# A nanobody against the helical face of a Bacillaceae response regulator

The surface covered by the nanobody lay across two helices and their adjoining loops on the target, a response regulator transcription factor from Bacillaceae. It combined exposed aliphatic and aromatic side chains with neighbouring glutamates and lysines.

Target sequence: MNSCLSLSRKGEKVENASELHLTERESMILGLLAEGYDNKKIGSYLFLSEHTVRDYVSSLMTKLKAKNRTQVVASAFRLGLLN

Starting nanobody (VHH): EVQLVESGGGLVQPGGSLRLSCAASGFTFSDYNMYWVRQAPGKGLEWVATIFTVRNMIFYVDSVKGRFTISRDNAKKSLYLQMNSLRAEDTAVYYCARRREGAGSDSYDMEYGLYRGQGTLVTVSS

Predicted structure:
């Protein structure tokens, strides 16, 4: 069973991942970022413009306190948001 | 041309199971991410599940996680949706879908952005 996200799991990550609440769309974008897709391809797969994907990536950077999209992916793995 | 033909729908009681199938033709099936979407009576299209060509990445809408399983058989050019623990809220016409290339730039409109078949009706009712 592969659940995309659980941000309120059993205590041990709550303080470090505090109040992280990824929507289904954000989780899909995060998974595609982890596969190395650019924003244009991500948008093609999700029915979104490149601009809209860029906005989601910026939101992920803010939520995960990442300086760039590579750090988004790294932080997501550290926080248990990606398998 | 692109053809998608869904089958396997029917009437089932809450808690029951159905397996939907989709036969694809007119394109290189293994090259495309595939989708299940559904439309409940009087509602718009709702995304249900996606299976990507890359690394077998699979995503589900939260309301079906743990109950539905998407799968594909590239040799048979077929897409499947195993639906377990069905609920009345799952009642809908289910469509197998593929992304249209070159669809409108900022469209969130799945009706414009998808090739889809005629659908197969799933009714979950006592």
């Amino acid at each position: 069973m592969n659940s995309c996200l659980s941000l309120s799991r059993k205590g041990e990550k709550v303080e470090n991942a505090s109040e992280l609440h990824l929507t289904e769309r954000e989780s899909m974008i995060l998974g595609l970022l982890a596969e190395g897709y650019d924003n244009k391809k991500i948008g093609s797969y999700l029915f979104l413009s490149e601009h809209t994907v860029r906005d989601y990536v910026s939101s992920l950077m803010t939520k995960l306190k990442a300086k760039n999209r590579t750090q988004v992916v790294a932080s997501a793995f550290r926080l248990g948001l990606l398998n | 041309e692109v053809q998608l033909v869904e089958s396997g729908g029917g009437l089932v009681q809450p808690g029951g199971s159905l397996r939907l199938s989709c036969a694809a033709s007119g394109f290189t099936f293994s090259d495309y991410n595939m989708y299940w979407v559904r439309q409940a009576p009087g509602k718009g299209l709702e995304w249900v599940a996606t299976i990507f060509t890359v690394r077998n990445m699979i995503f589900y809408v939260d309301s079906v996680k743990g109950r539905f399983t998407i799968s594909r058989d590239n040799a048979k050019k077929s897409l499947y949706l195993q639906m377990n623990s069905l609920r009345a809220e799952d009642t809908a016409v289910y469509y197998c879908a593929r992304r249209r290339e070159g669809a409108g730039s900022d469209s969130y409109d799945m009706e414009y952005g998808l090739y889809r078949g005629q659908g197969t009706l799933v009714t979950v009712s006592s």

All structures were computed, and each change in binding reflects how a structure prediction model scored the variant's interface, with nothing measured. Residues are numbered sequentially along each chain, without an antibody scheme, and belong to the binder unless assigned to the target. Each trial edited the current lead, initially the starting design.

## CDR3 and CDR2 at the target helices

Trial 1 made R99K/S105I in CDR3. R99 had hydrogen-bonded to the backbone of target S44 and rested against target F47, while S105 had no lasting contact. The variant came out ahead in the prediction and became the current lead. K99 kept both interactions and I105 added none, so the contacts did not explain the gain.

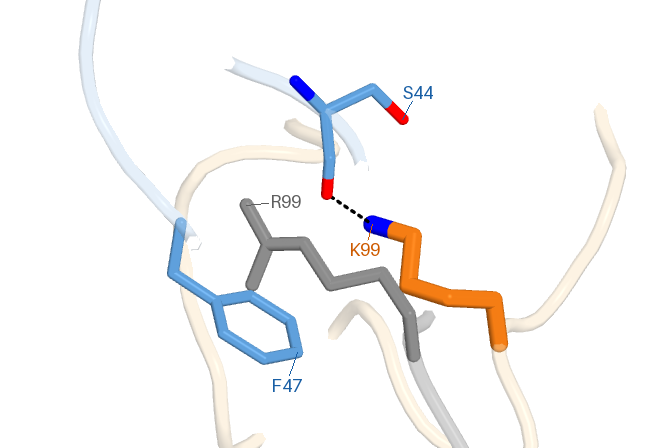
R99K beside target S44 and F47, with the old side chain gray, the new one orange and target residues blue. The close-ups each come from a single predicted structure, whose polar contacts are dashed; only those that persist from model to model count as bonds in the text.

In trial 2, F52I/R55S altered CDR2, where F52 lay against target L32 and Y45, and R55 formed a salt bridge with target E35 and a hydrogen bond to the backbone of target N83. The predicted effect was negative. No reliable pose emerged, although losing both an aromatic ring and a charge pair was a plausible cause.

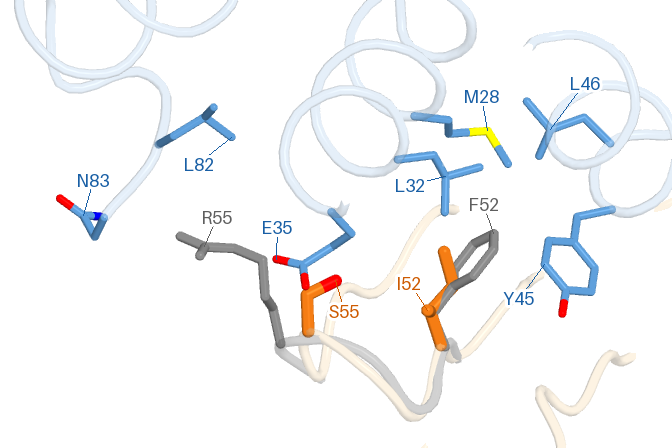
F52I/R55S laid onto the earlier pose, near target L32, E35, Y45 and N83.

Trial 3, R55G/M110L, removed the same arginine and replaced a CDR3 methionine that touched target F47. The variant was far inferior by the score and could not be placed with confidence. Glycine cannot pair with target E35 and may have loosened the loop, but its effect was inseparable from that of M110L.

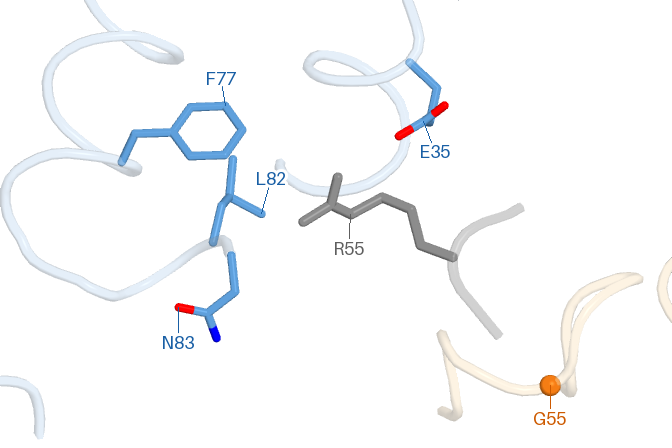
R55G laid onto the earlier pose, near target E35, F77, L82 and N83.

K99Y/L114M, in trial 4, changed two CDR3 neighbours of target F47, including the lysine bonded to the backbone of target S44. The pair was predicted to diminish binding greatly. The pose was uncertain; a rigid tyrosine may have fitted poorly where a flexible lysine had reached the backbone.

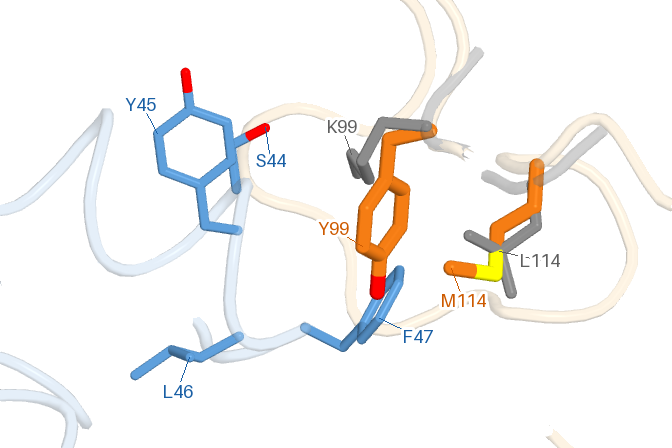
K99Y/L114M laid onto the earlier pose, beside target S44, Y45, L46 and F47.

Trial 5 introduced S107I at a CDR3 serine that only grazed target S44 and F47. Predicted binding was essentially unchanged, and the edit was not kept. Isoleucine settled against target K40 and S44, suggesting that extra nonpolar contact with these polar residues was worth little.

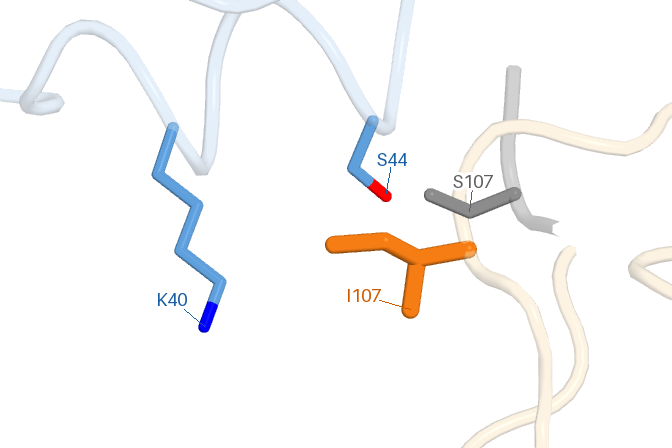
S107I beside target K40 and S44.

## Around target Y45 and the F47 loop

Trial 6 combined Y35V/M57Q. Y35 in CDR1 had touched target F47 and hydrogen-bonded to the backbone of target Y45, and M57 in CDR2 had covered target G31 and L32. The variant came out far behind in the prediction, without a dependable pose. Valine's short reach or glutamine's polarity on a nonpolar patch could have been responsible.

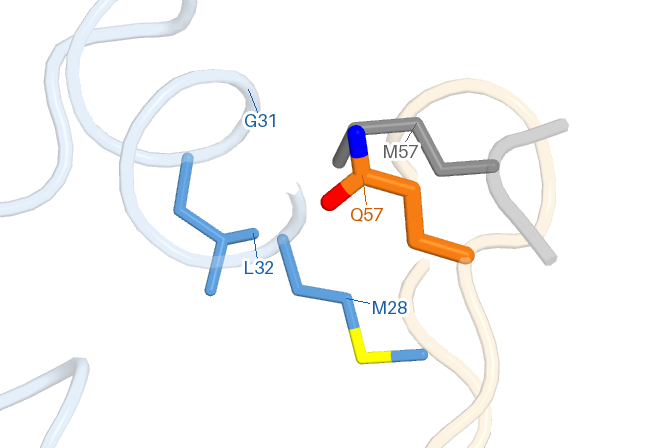
M57Q beside target M28, G31 and L32.

In trial 7, Y108N replaced a CDR3 ring that spread over target G43, S44, F47, L48 and S49. This variant was predicted to bind more weakly. Asparagine held no persistent contact, probably because it was too small and polar to cover that loop.

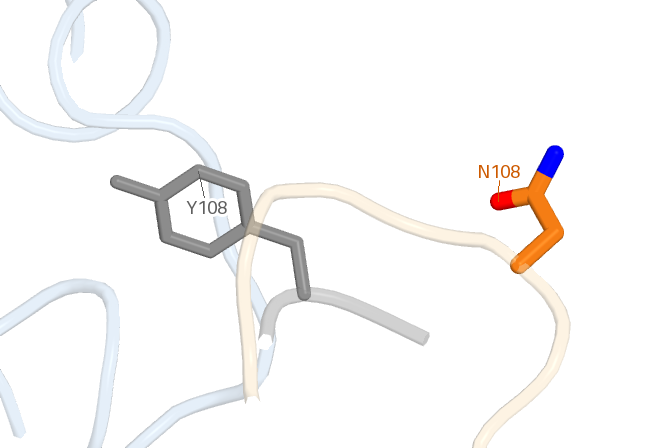
Y108N, with the old binder laid onto the new pose and no target residue close enough to draw.

Trial 8 made F52L alone, at the CDR2 ring lying against target L32 and Y45. The edit was predicted to boost binding greatly and was carried forward. In a shifted pose, L52 touched only target Y45, T50 hydrogen-bonded to that residue's backbone, and framework W47 reached target L46. Y35 exchanged its hydrogen bond to target Y45 for packing, while V54 lost target E35 and R55 lost target N83. The smaller side chain may have let the nanobody seat better. Isoleucine in trial 2 was also smaller, but it branches differently and had come with R55S.

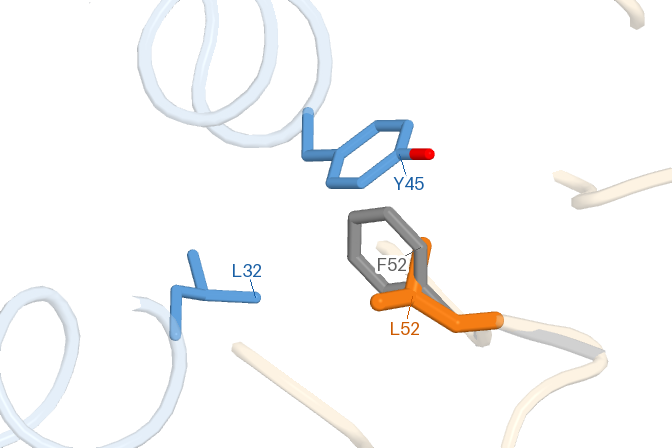
F52L near target L32 and Y45, with the old binder laid onto the new pose.

Trial 9, V54D/Y108Q, changed a CDR2 contact with target Y37 and the ring now covering target F47, L48 and S49. The predicted effect was strongly negative. D54 hydrogen-bonded to target Y37 and I105 met target K40, but Q108 had no stable partner and framework D62 approached the like-charged target E24. Loss of the ring probably contributed, as in trial 7.

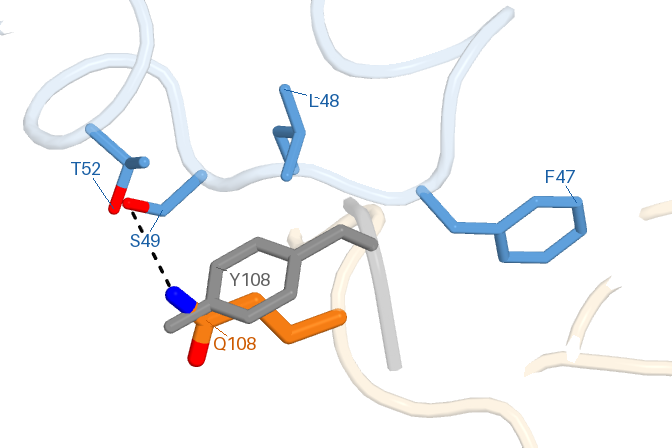
Y108Q near target F47, L48 and S49, with the old binder laid onto the new pose.

T50Q/V54K followed in trial 10, replacing the CDR2 threonine bonded to the backbone of target Y45 and the valine against target Y37. By the score, the result was far inferior. No trustworthy pose was obtained, though either longer side chain might have crowded a site suited to a short one.

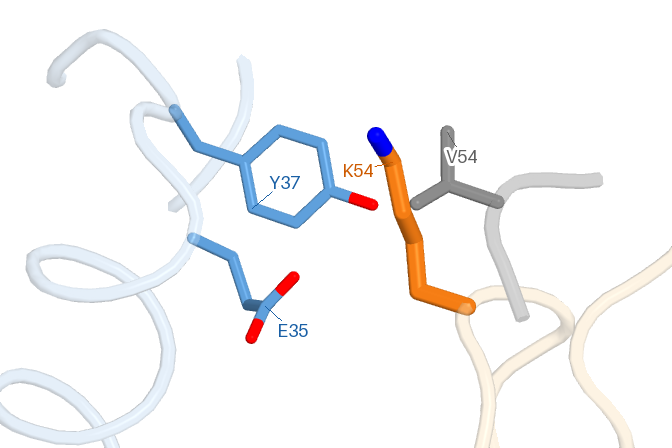
V54K beside target E35 and Y37.

Trial 11 made Y35K/I105V, where Y35 lay against target Y45 and F47, and I105 brushed target K41 and S44. The variant came out about level in the prediction, and the current lead stood. The pose was different, however: K35 formed a salt bridge with target E24, and V105 met target L48 and S49. The tie therefore did not show that lysine could do the tyrosine's job.

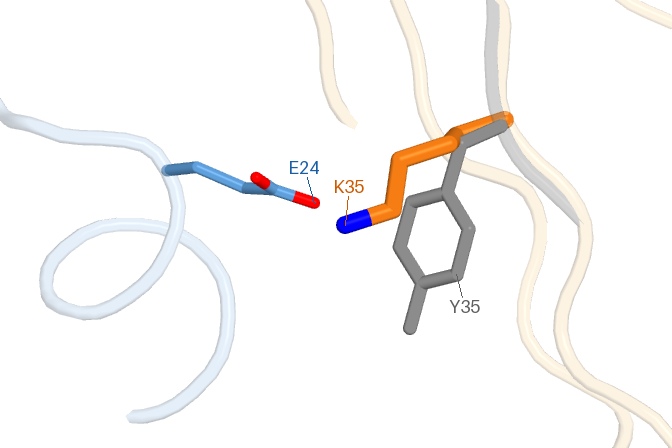
Y35K near target E24, with the old binder laid onto the new pose.

## CDR2 along the helix bearing target E35

In trial 12, M57E replaced a methionine that now leaned on target E35. The variant was predicted to bind far more weakly, and its placement was unresolved. Repulsion from target E35 was a likely cause, and a preference for a nonpolar side chain here would also fit trial 6.

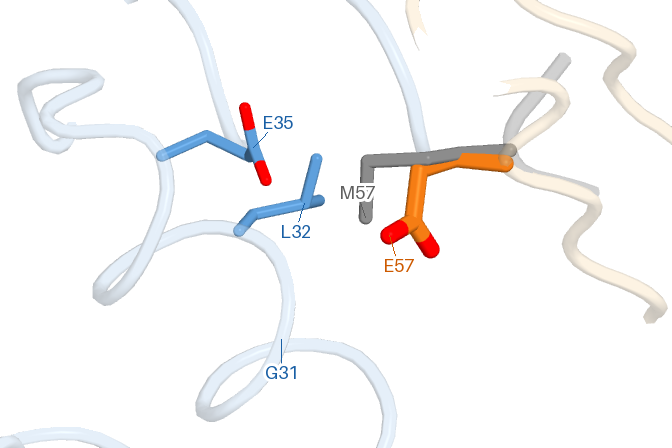
M57E laid onto the earlier pose, near target G31, L32 and E35.

Trial 13, R55Y/F59W, changed the salt-bridge partner of target E35 and a ring nestled among target M28, L32 and L46. It came out far behind in the prediction. In a shifted pose, Y55 hydrogen-bonded to target E35 and touched target L7, S8 and G31, while W59 met target R25, M28, L46 and L48. D62 gained a salt bridge to target R25, but W47 lost target M28 and L46, and Y35 lost target Y45. The bulkier pair apparently displaced packing that mattered more than the new contacts.

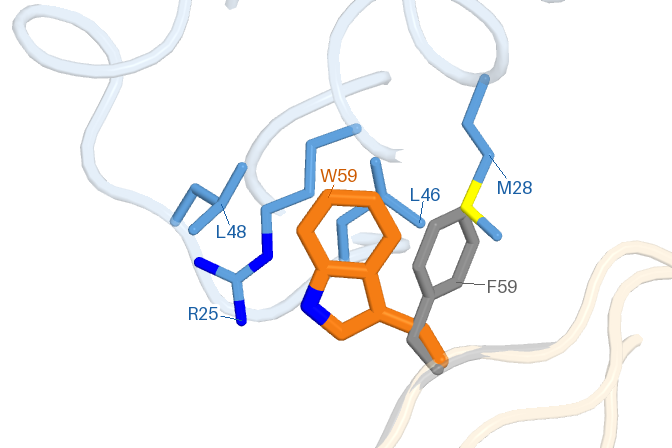
F59W near target R25, M28, L46 and L48, with the old binder laid onto the new pose.

## From target Y37 to S44

Trial 14 made K99R/S107Y. K99 had touched target F47 and hydrogen-bonded to the backbone and side chain of target S44, which also bonded to the backbone of binder S107. The edits were predicted to diminish binding sharply. R99 kept the backbone bond and the packing, Y107 lay against target K40 and S44, and D62 neared target E24. Lost hydrogen bonds and charge repulsion may both have counted, but neither edit was isolated.

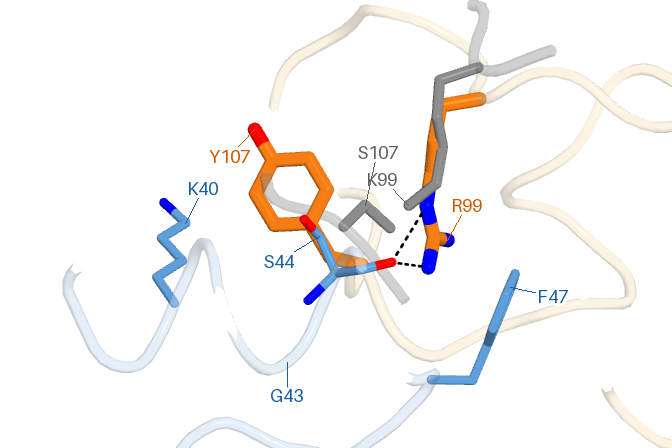
K99R/S107Y beside target K40, G43, S44 and F47.

Y32E/V54T, in trial 15, altered a CDR1 tyrosine with no regular target contact and the valine against target Y37. The variant was superior by the score and became the current lead. E32 stayed out of contact, whereas T54 kept the packing and added a hydrogen bond to target Y37. Threonine's valine-like shape and added hydroxyl offered a plausible explanation, although Y32E may have contributed.

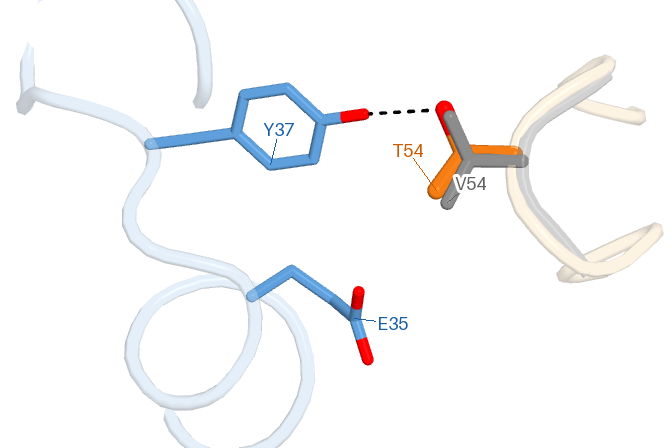
V54T beside target E35 and Y37.

## The CDR3 rim and the hydrophobic centre

Trial 16 removed a hydroxyl with Y108F, at the ring covering target F47, L48 and S49. The predicted effect was negative. F108 retained those neighbours and S107 gained packing against target S44, so the contacts left the loss unexplained.

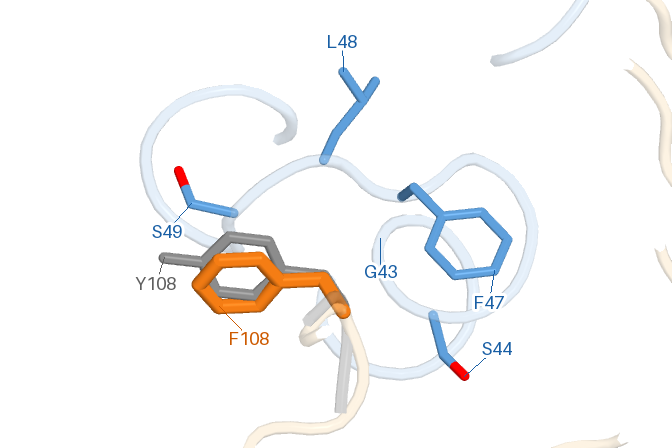
Y108F beside target G43, S44, F47, L48 and S49.

In trial 17, K99Q/D106L neutralised two CDR3 charges. K99 had engaged target S44 and F47, while D106 had touched target K40 and formed a salt bridge with target K41. The variant was inferior by the score. Q99 only skimmed target S44 and L106 found no steady partner, so either lost interaction could have mattered.

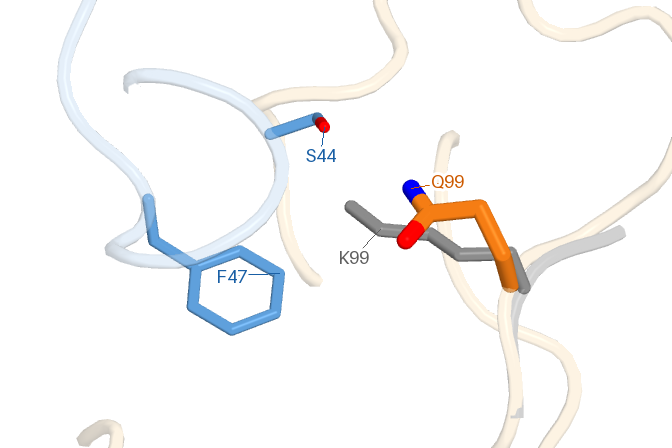
K99Q beside target S44 and F47.

Trial 18 made D106K alone, reversing the charge next to target K40 and K41. The nanobody was predicted to bind more weakly. K106 made no lasting contact, which, together with trial 17, suggested that these target lysines favored an acidic partner.

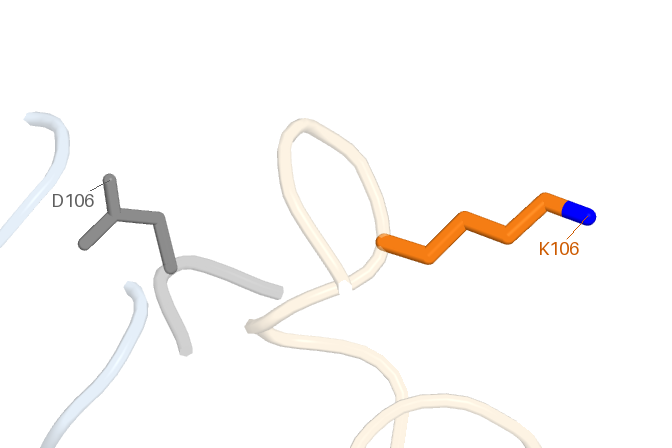
D106K, with the old binder laid onto the new pose and no target residue close enough to draw.

Trial 19, Y35P/F59Y, changed the ring against target Y45 and F47 and the ring among target M28, L32 and L46. The variant came out far behind in the prediction and had no well-defined pose. Proline may have distorted its strand as well as removing packing, and the added hydroxyl may have suited the nonpolar patch poorly.

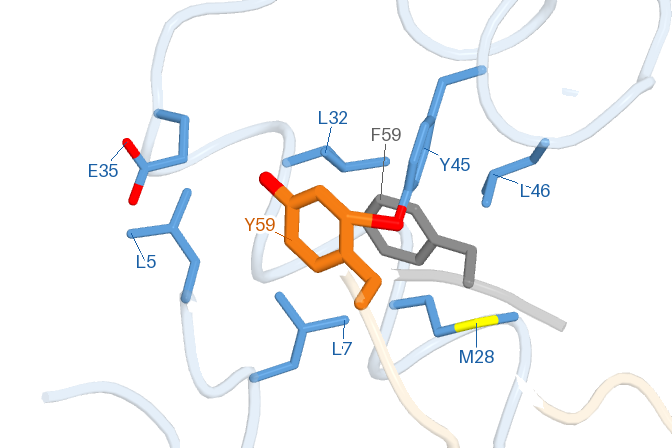
F59Y near target M28, L32, E35, Y45 and L46.

## The interface as a whole

The best design came from trial 15. It carried Y32E/F52L/V54T/R99K/S105I and was predicted to bind far more tightly than the start, with a confidently modelled interface.

Final sequence: EVQLVESGGGLVQPGGSLRLSCAASGFTFSDENMYWVRQAPGKGLEWVATILTTRNMIFYVDSVKGRFTISRDNAKKSLYLQMNSLRAEDTAVYYCARKREGAGIDSYDMEYGLYRGQGTLVTVSS

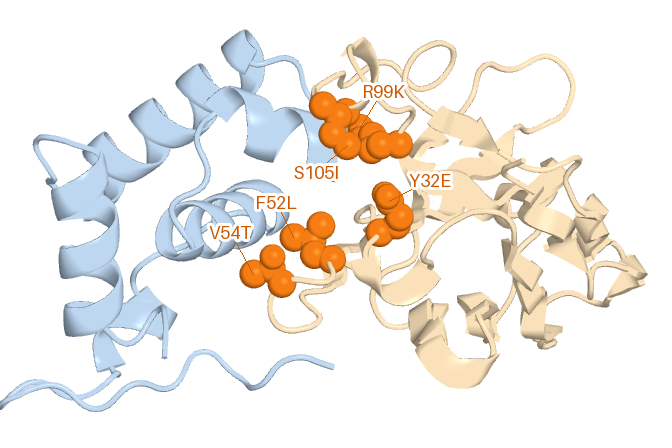
The final complex, with the target pale blue, the binder pale orange and side chains that differ from the start as orange spheres.

The predictions favored close nonpolar packing at the centre: W47 and F59 over target M28 and L46, M57 along target G31, L32 and E35, and Y35, M110 and L114 around target F47. Leucine at position 52, against target Y45, gave the only gain traced to a single edit. Around this core, they favored short hydrogen-bonding threonines at 50 and 54, lysine at 99 for target S44, and tyrosine at 108, where even phenylalanine fell short. Complementary charges paired R55, framework K65 and D106 with target E35, E24 and K41, respectively.

The predictions argued against an acid at 57, a base at 106 and a small polar residue at 108. Less certainly, because the evidence came from paired edits, they also disfavored removing R55 or adding bulk at 50, 54, 59 and 99.